# Swapping nanobody residues against a DUF2059 domain-containing protein

The target is a DUF2059 domain-containing protein from the bacterial candidate phyla.

Target sequence: MPTKNNDAHLDEMQEEDFLNYLLVEAGFNPEEDDFDQLKAELEPLLMDTIMTKVFEALSDSQREEVMKLFDAGKEAEALAKIEKMIPDYDNFLADVFQQFGDDYLANMELPE

Starting nanobody, numbered sequentially along the chain: QLQLQESGPGLVKPSETLSLTCTVSGGSSVNSDYAWGWIRQPPGKGLEWIGHIFYGRYTRYNPSLENRVTISVDTSKNQFSLKLSSVTAADTAVYYCARIVLRNKEADHRGQGTLVTVSS

Every structure and change in binding described here is a computational prediction, unconfirmed by measurement.

## L102P

L102P, in the nanobody's CDR3 loop, ranks lower than the starting design, which remains the parent for the next swap. Proline restricts the backbone and removes its amide hydrogen, which may not suit this loop. Neither design docks convincingly, though, so there are no contacts to test that idea against.

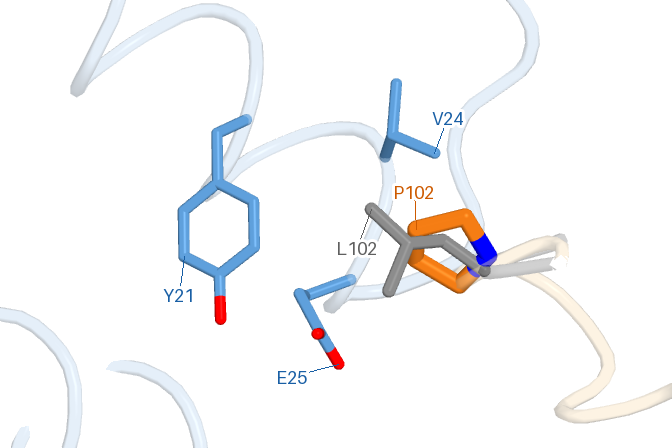
L102P, with the old side chain in gray, the new one in orange, and target residues Tyr21, Val24 and Glu25 in blue. Dashes in these pictures mark polar contacts in a single prediction; the text follows the consensus of the predictions, so the two can differ.

## F54R

The calculation disfavors F54R. This CDR2 swap trades an aromatic ring for a long, positively charged side chain, and the binder's position is uncertain both before and after.

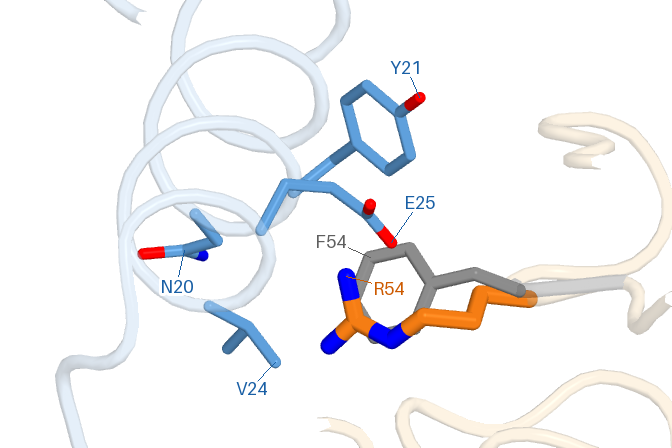
F54R with target Asn20, Tyr21, Val24 and Glu25, the old binder overlaid on the new pose.

## S32G

S32G underperforms in silico. Glycine removes a hydroxyl from CDR1 and allows more backbone freedom, but without a dependable model of either complex, the cause of the drop is unknown.

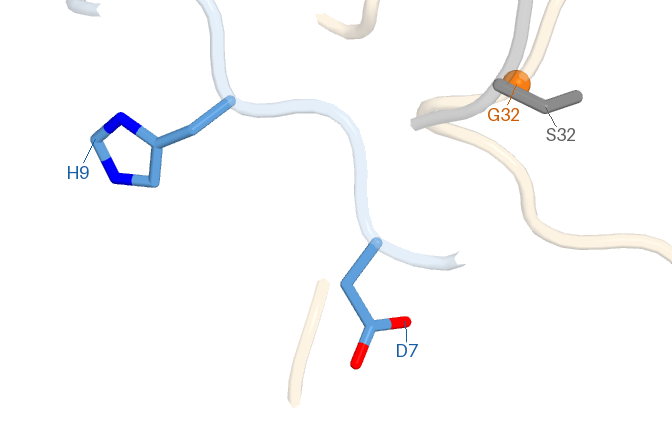
S32G with target Asp7 and His9.

## R103F

With R103F, the variant ranks below the parent. One large CDR3 side chain replaces another, exchanging charge for a hydrophobic ring, and the nanobody still has no clear place on the target.

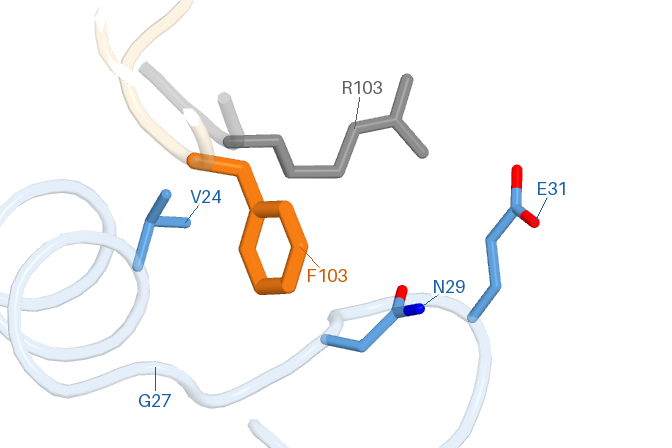
R103F with target Val24, Gly27, Asn29 and Glu31.

## G56T

G56T is disfavored by the calculation. Threonine branches close to the backbone and may hinder a CDR2 turn that glycine permits, although neither complex is defined well enough to show this.

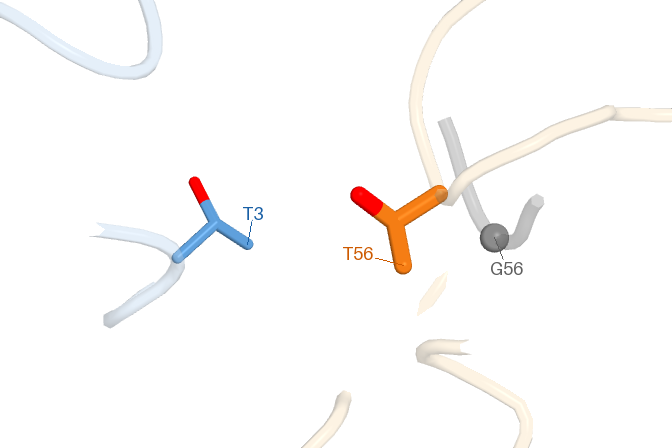
G56T with target Thr3.

## L102I

The L102I variant ranks lower. Isoleucine keeps leucine's size and hydrophobicity while moving the branch nearer the CDR3 backbone. The docking remains unresolved, so contacts cannot explain the difference.

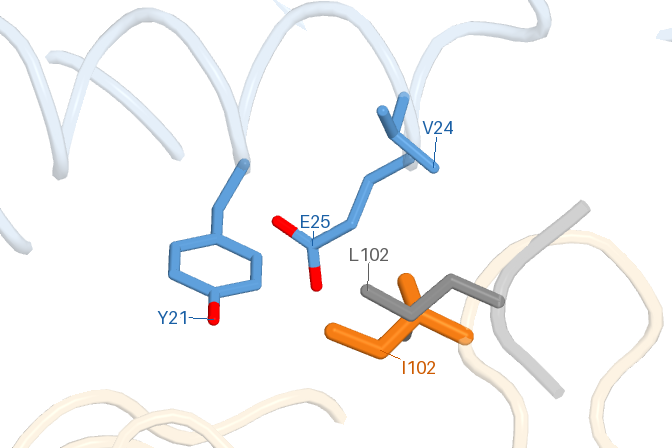
L102I with target Tyr21, Val24 and Glu25.

## N31T

N31T ranks about level with the parent and is not kept. The parent has no reliable placement, while in the variant, Thr31 of CDR1 grazes target Thr3 and Asn5. Such light contact with the target's N-terminus appears to add little.

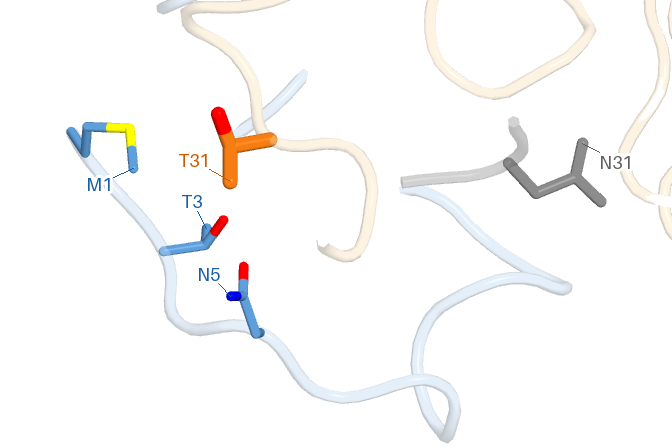
N31T with target Met1, Thr3 and Asn5, the old binder overlaid on the new pose.

## R60Y

R60Y underperforms the parent in silico. CDR2 gives up a positive charge for an aromatic ring, but both models are too uncertain to tie the result to any interaction.

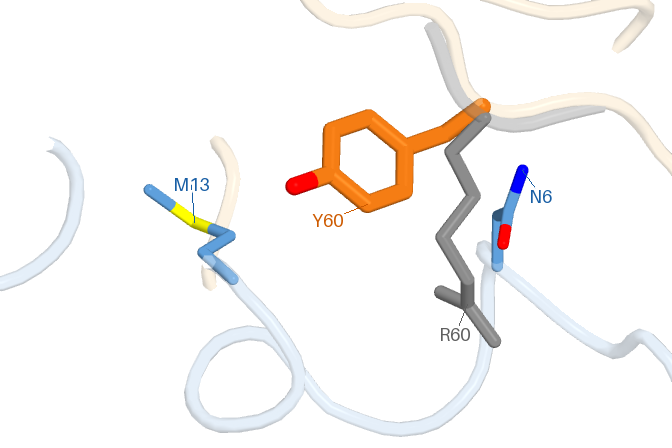
R60Y with target Asn6 and Met13, the old binder overlaid on the new pose.

## Y55L

Y55L ranks higher and becomes the new parent. The previously ill-defined complex now takes shape, with Leu55 of CDR2 brushing target Gln14, Asp17 and Phe18.

Those contacts seem too light to explain the gain. One reading is that tyrosine's bulky ring keeps CDR2 from settling against this helical surface, and the smaller leucine makes room.

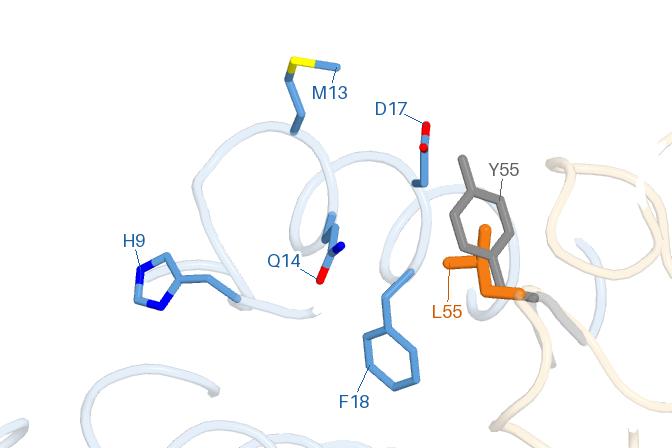
Y55L with target His9, Met13, Gln14, Asp17 and Phe18.

## R103G

Added to Y55L, R103G is favored by the calculation and carried forward. The binder's Arg103 only skims target Val24 and Asn29, whereas Gly103 hydrogen-bonds to target Glu25 through its backbone. Elsewhere, binder His52 gains a hydrogen bond to target Tyr21, and binder Thr59 gains one to target Gln98. Binder Lys105 loses its salt bridge to target Glu25.

Removing a long, little-used side chain probably lets the CDR3 backbone approach the helix, with CDR2 adjusting alongside it.

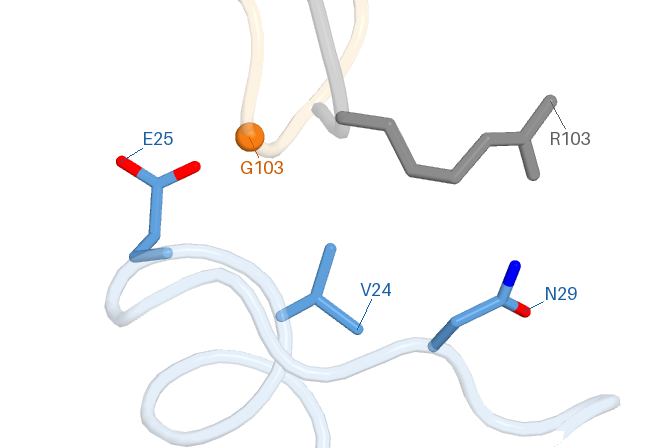
R103G with target Val24, Glu25 and Asn29.

## R60I

R60I ranks far below the parent, now Y55L+R103G. In CDR2, Arg60 rests against target Glu25 and Leu105 and forms salt bridges with target Glu25 and Glu109. Ile60 lies against target Tyr21, Glu25 and Leu105, but offers the acids no charge partner.

Binder His52 also loses its hydrogen bonds to target Tyr21 and Glu25, and a restored salt bridge from binder Lys105 to Glu25 does not make up the difference. Hydrophobic contact alone seems a poor match for this acidic patch.

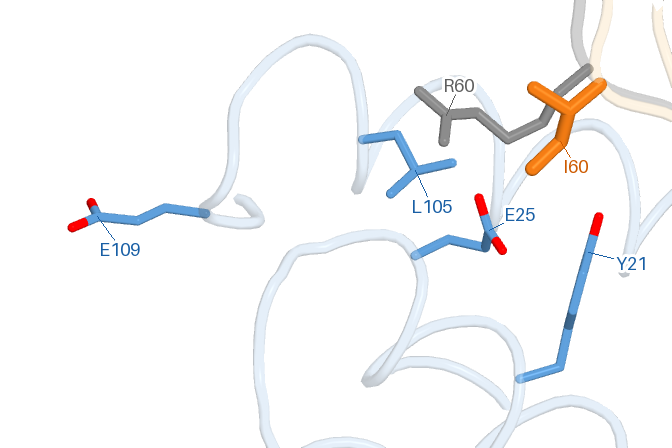
R60I with target Tyr21, Glu25, Leu105 and Glu109.

## R57G

The calculation disfavors R57G. Arg57 of CDR2 hydrogen-bonds to target Asn91, leans on Ala94 and forms a salt bridge with Asp95. Glycine manages only a glancing contact with target Gln98.

The binder also shifts. Its Tyr58 moves from target Ala94 and Phe97 to Tyr21 and Gly101, its Phe54 meets target Asp17, and its His52 loses the hydrogen bond to target Glu25. This suggests that Arg57 helps hold the loop in register.

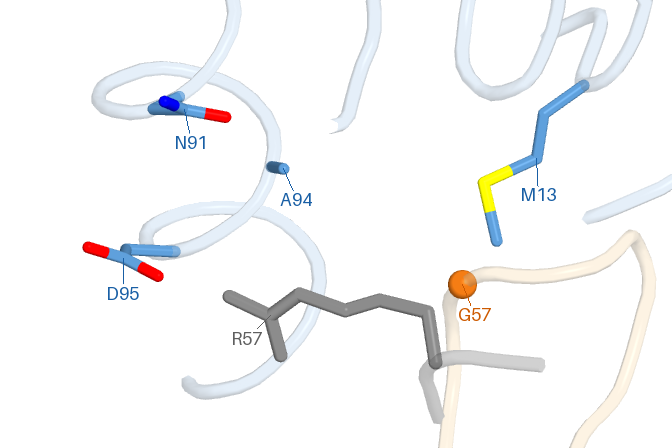
R57G with target Met13, Asn91, Ala94 and Asp95.

## N31S

N31S leaves the ranking essentially unchanged, so the parent stays. Neither asparagine nor serine makes lasting contact with the target from this CDR1 position, which fits the similarly neutral result for threonine.

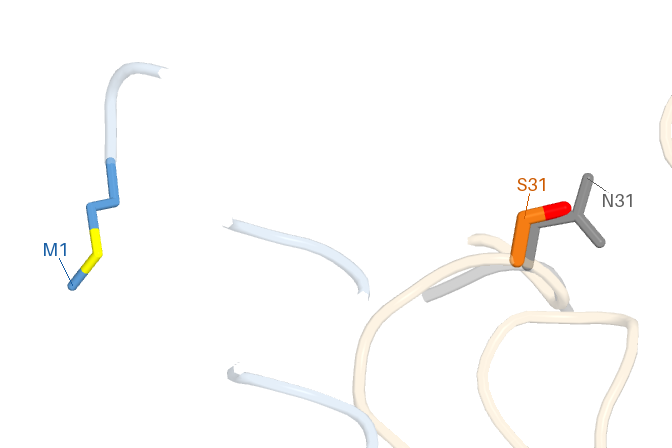
N31S with target Met1.

## K105H

K105H outperforms the parent in silico and is kept. Lys105 of CDR3 has no consistent target partner in the parent, while His105 both hydrogen-bonds to target Glu25 and sits against it. Binder Arg60 gains a hydrogen bond to that glutamate's backbone, as binder His52 loses its own bond to Glu25.

Lysine might look like the natural partner for an acid. Here, a compact, less flexible ring may simply be better at holding a hydrogen-bond donor in place.

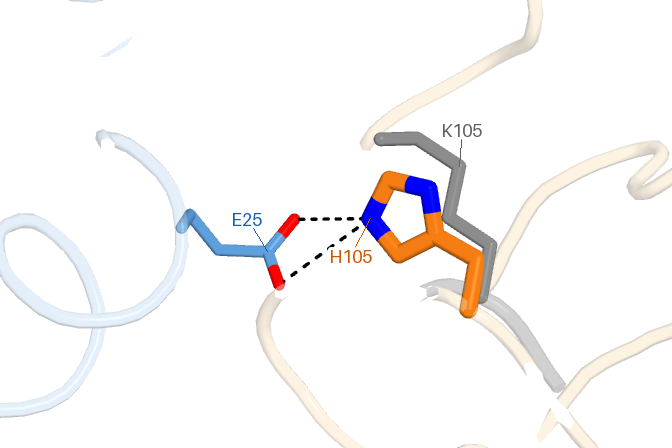
K105H with target Glu25.

## L102I on Y55L+R103G+K105H

On this parent, L102I is neither favored nor disfavored, and leucine stays. Either side chain nestles against target Tyr21, Val24 and Glu25, so the patch appears to accept both shapes. The same swap ranks lower in the starting design, a reminder that a swap's effect can depend on the surrounding sequence.

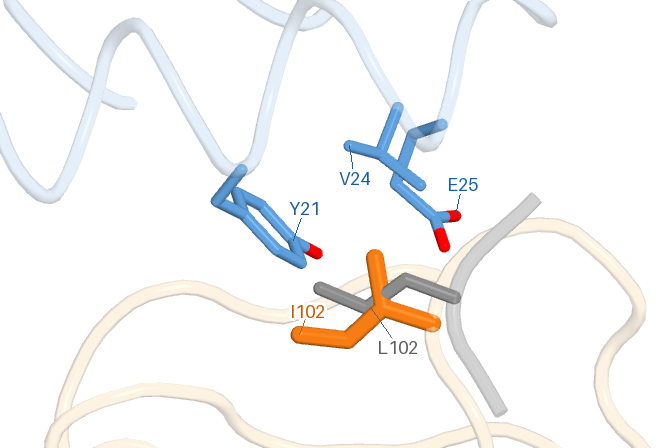
L102I with target Tyr21, Val24 and Glu25.

## L55Q

L55Q roughly ties with the parent and is not carried forward. Binder Leu55 just reaches target Asp17, while Gln55 hydrogen-bonds to it. However, binder Asp33 now sits close to that same aspartate, and repulsion between the two may cancel the benefit. The tie also suggests that position 55 need not be hydrophobic, and that Y55L helps mainly by removing the ring.

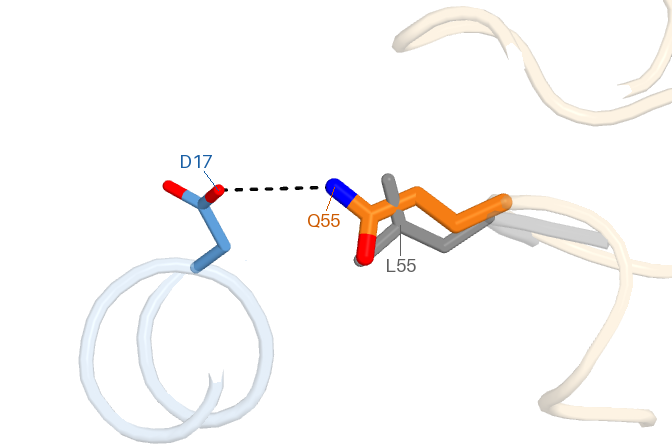
L55Q with target Asp17.

## H52R

H52R is strongly disfavored by the calculation. His52 of CDR2 lies against target Tyr21 and hydrogen-bonds to it. With arginine there, the nanobody can no longer be placed reliably. The longer side chain probably cannot reproduce the ring's close fit, however attractive its charge looks near an acidic surface.

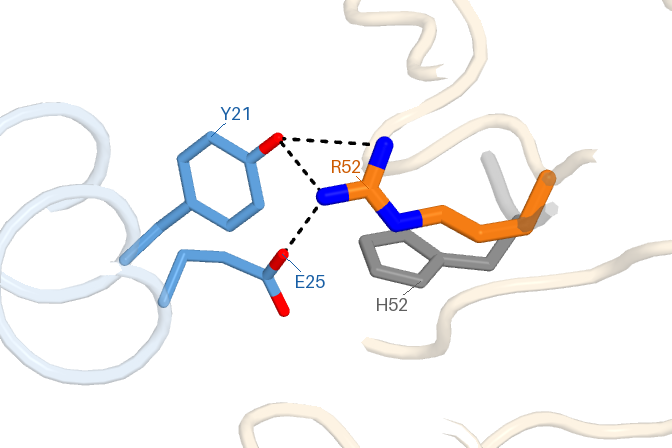
H52R with target Tyr21 and Glu25.

## F54H

The F54H variant ranks lower. Either ring contacts target Tyr21 from CDR2, and in the variant binder Tyr58 does too. But binder His52 loses its hydrogen bond to that tyrosine, and binder Arg60 loses its bond to the backbone of target Glu25. The larger, nonpolar phenylalanine may better support the geometry those bonds need.

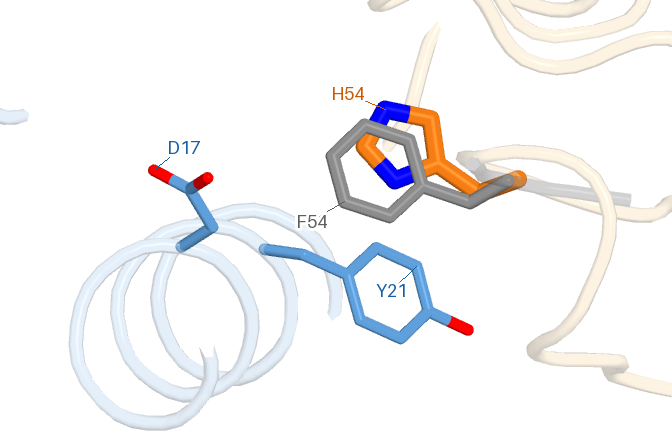
F54H with target Asp17 and Tyr21.

## G103Y

G103Y underperforms in silico by a wide margin. Binder Tyr103 finds a contact with target Pro30, but the backbone hydrogen bond from Gly103 to target Glu25 is gone. Binder Arg60 loses its bond to that glutamate's backbone, binder His105 no longer rests against it, and binder Asp33 approaches the like-charged target Asp17.

Bulk here seems to loosen the whole arrangement around target Glu25, in keeping with the results for arginine and phenylalanine.

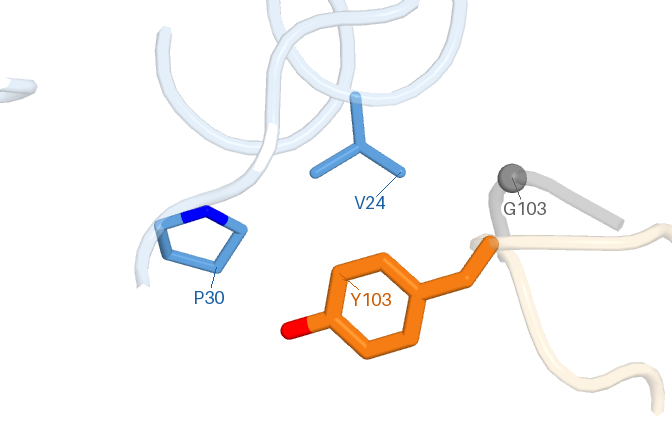
G103Y with target Val24 and Pro30, the old binder overlaid on the new pose.

## Y55L+R103G+K105H

The best design overall is Y55L+R103G+K105H. It ranks far higher than the starting nanobody, and its interface is predicted with moderate confidence.

Final sequence: QLQLQESGPGLVKPSETLSLTCTVSGGSSVNSDYAWGWIRQPPGKGLEWIGHIFLGRYTRYNPSLENRVTISVDTSKNQFSLKLSSVTAADTAVYYCARIVLGNHEADHRGQGTLVTVSS

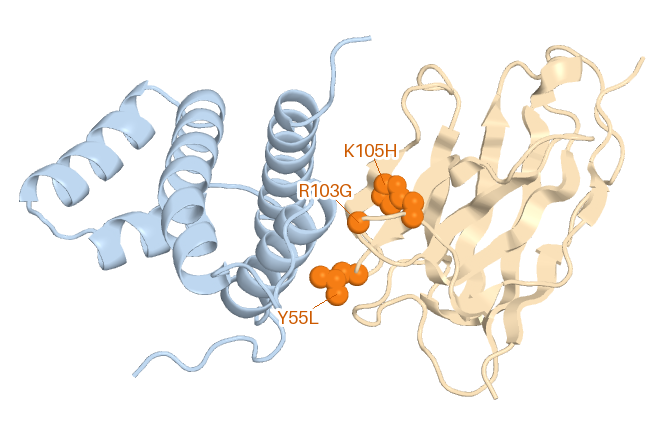
The whole final complex, with the target in pale blue, the binder in pale orange and the side chains changed by Y55L+R103G+K105H as orange spheres.

## What this target wants from a binder

The predictions favor a binder that gathers CDR2 and CDR3 around Tyr21 and Glu25 on the target's helical surface. Target Tyr21 is best served by rings: a hydrogen-bonding histidine at binder position 52 and a phenylalanine at 54. Target Glu25 takes a salt bridge from binder Arg60, a backbone hydrogen bond from Gly103 and a hydrogen bond from His105. A branched hydrophobic residue at binder position 102, leucine or isoleucine in the final setting, covers target Tyr21, Val24 and Glu25.

CDR2 carries the rest of the modelled interface. Its Arg57 pairs with target Asp95, and its Thr59 hydrogen-bonds to target Gln98. Its Tyr58 hydrogen-bonds to target Gln14 while lying among Phe18, Ala94, Phe97 and Gln98. No variant tests alternatives at binder positions 58 or 59.

Binder position 55 does about equally well with leucine or glutamine, and position 31 tolerates the small polar residues tried. The predictions advise against tyrosine at 55, large side chains at 103, arginine at 52 or 54, histidine at 54, and giving up the arginines at 57 and 60. Bringing binder Asp33 close to target Asp17 may also carry a cost.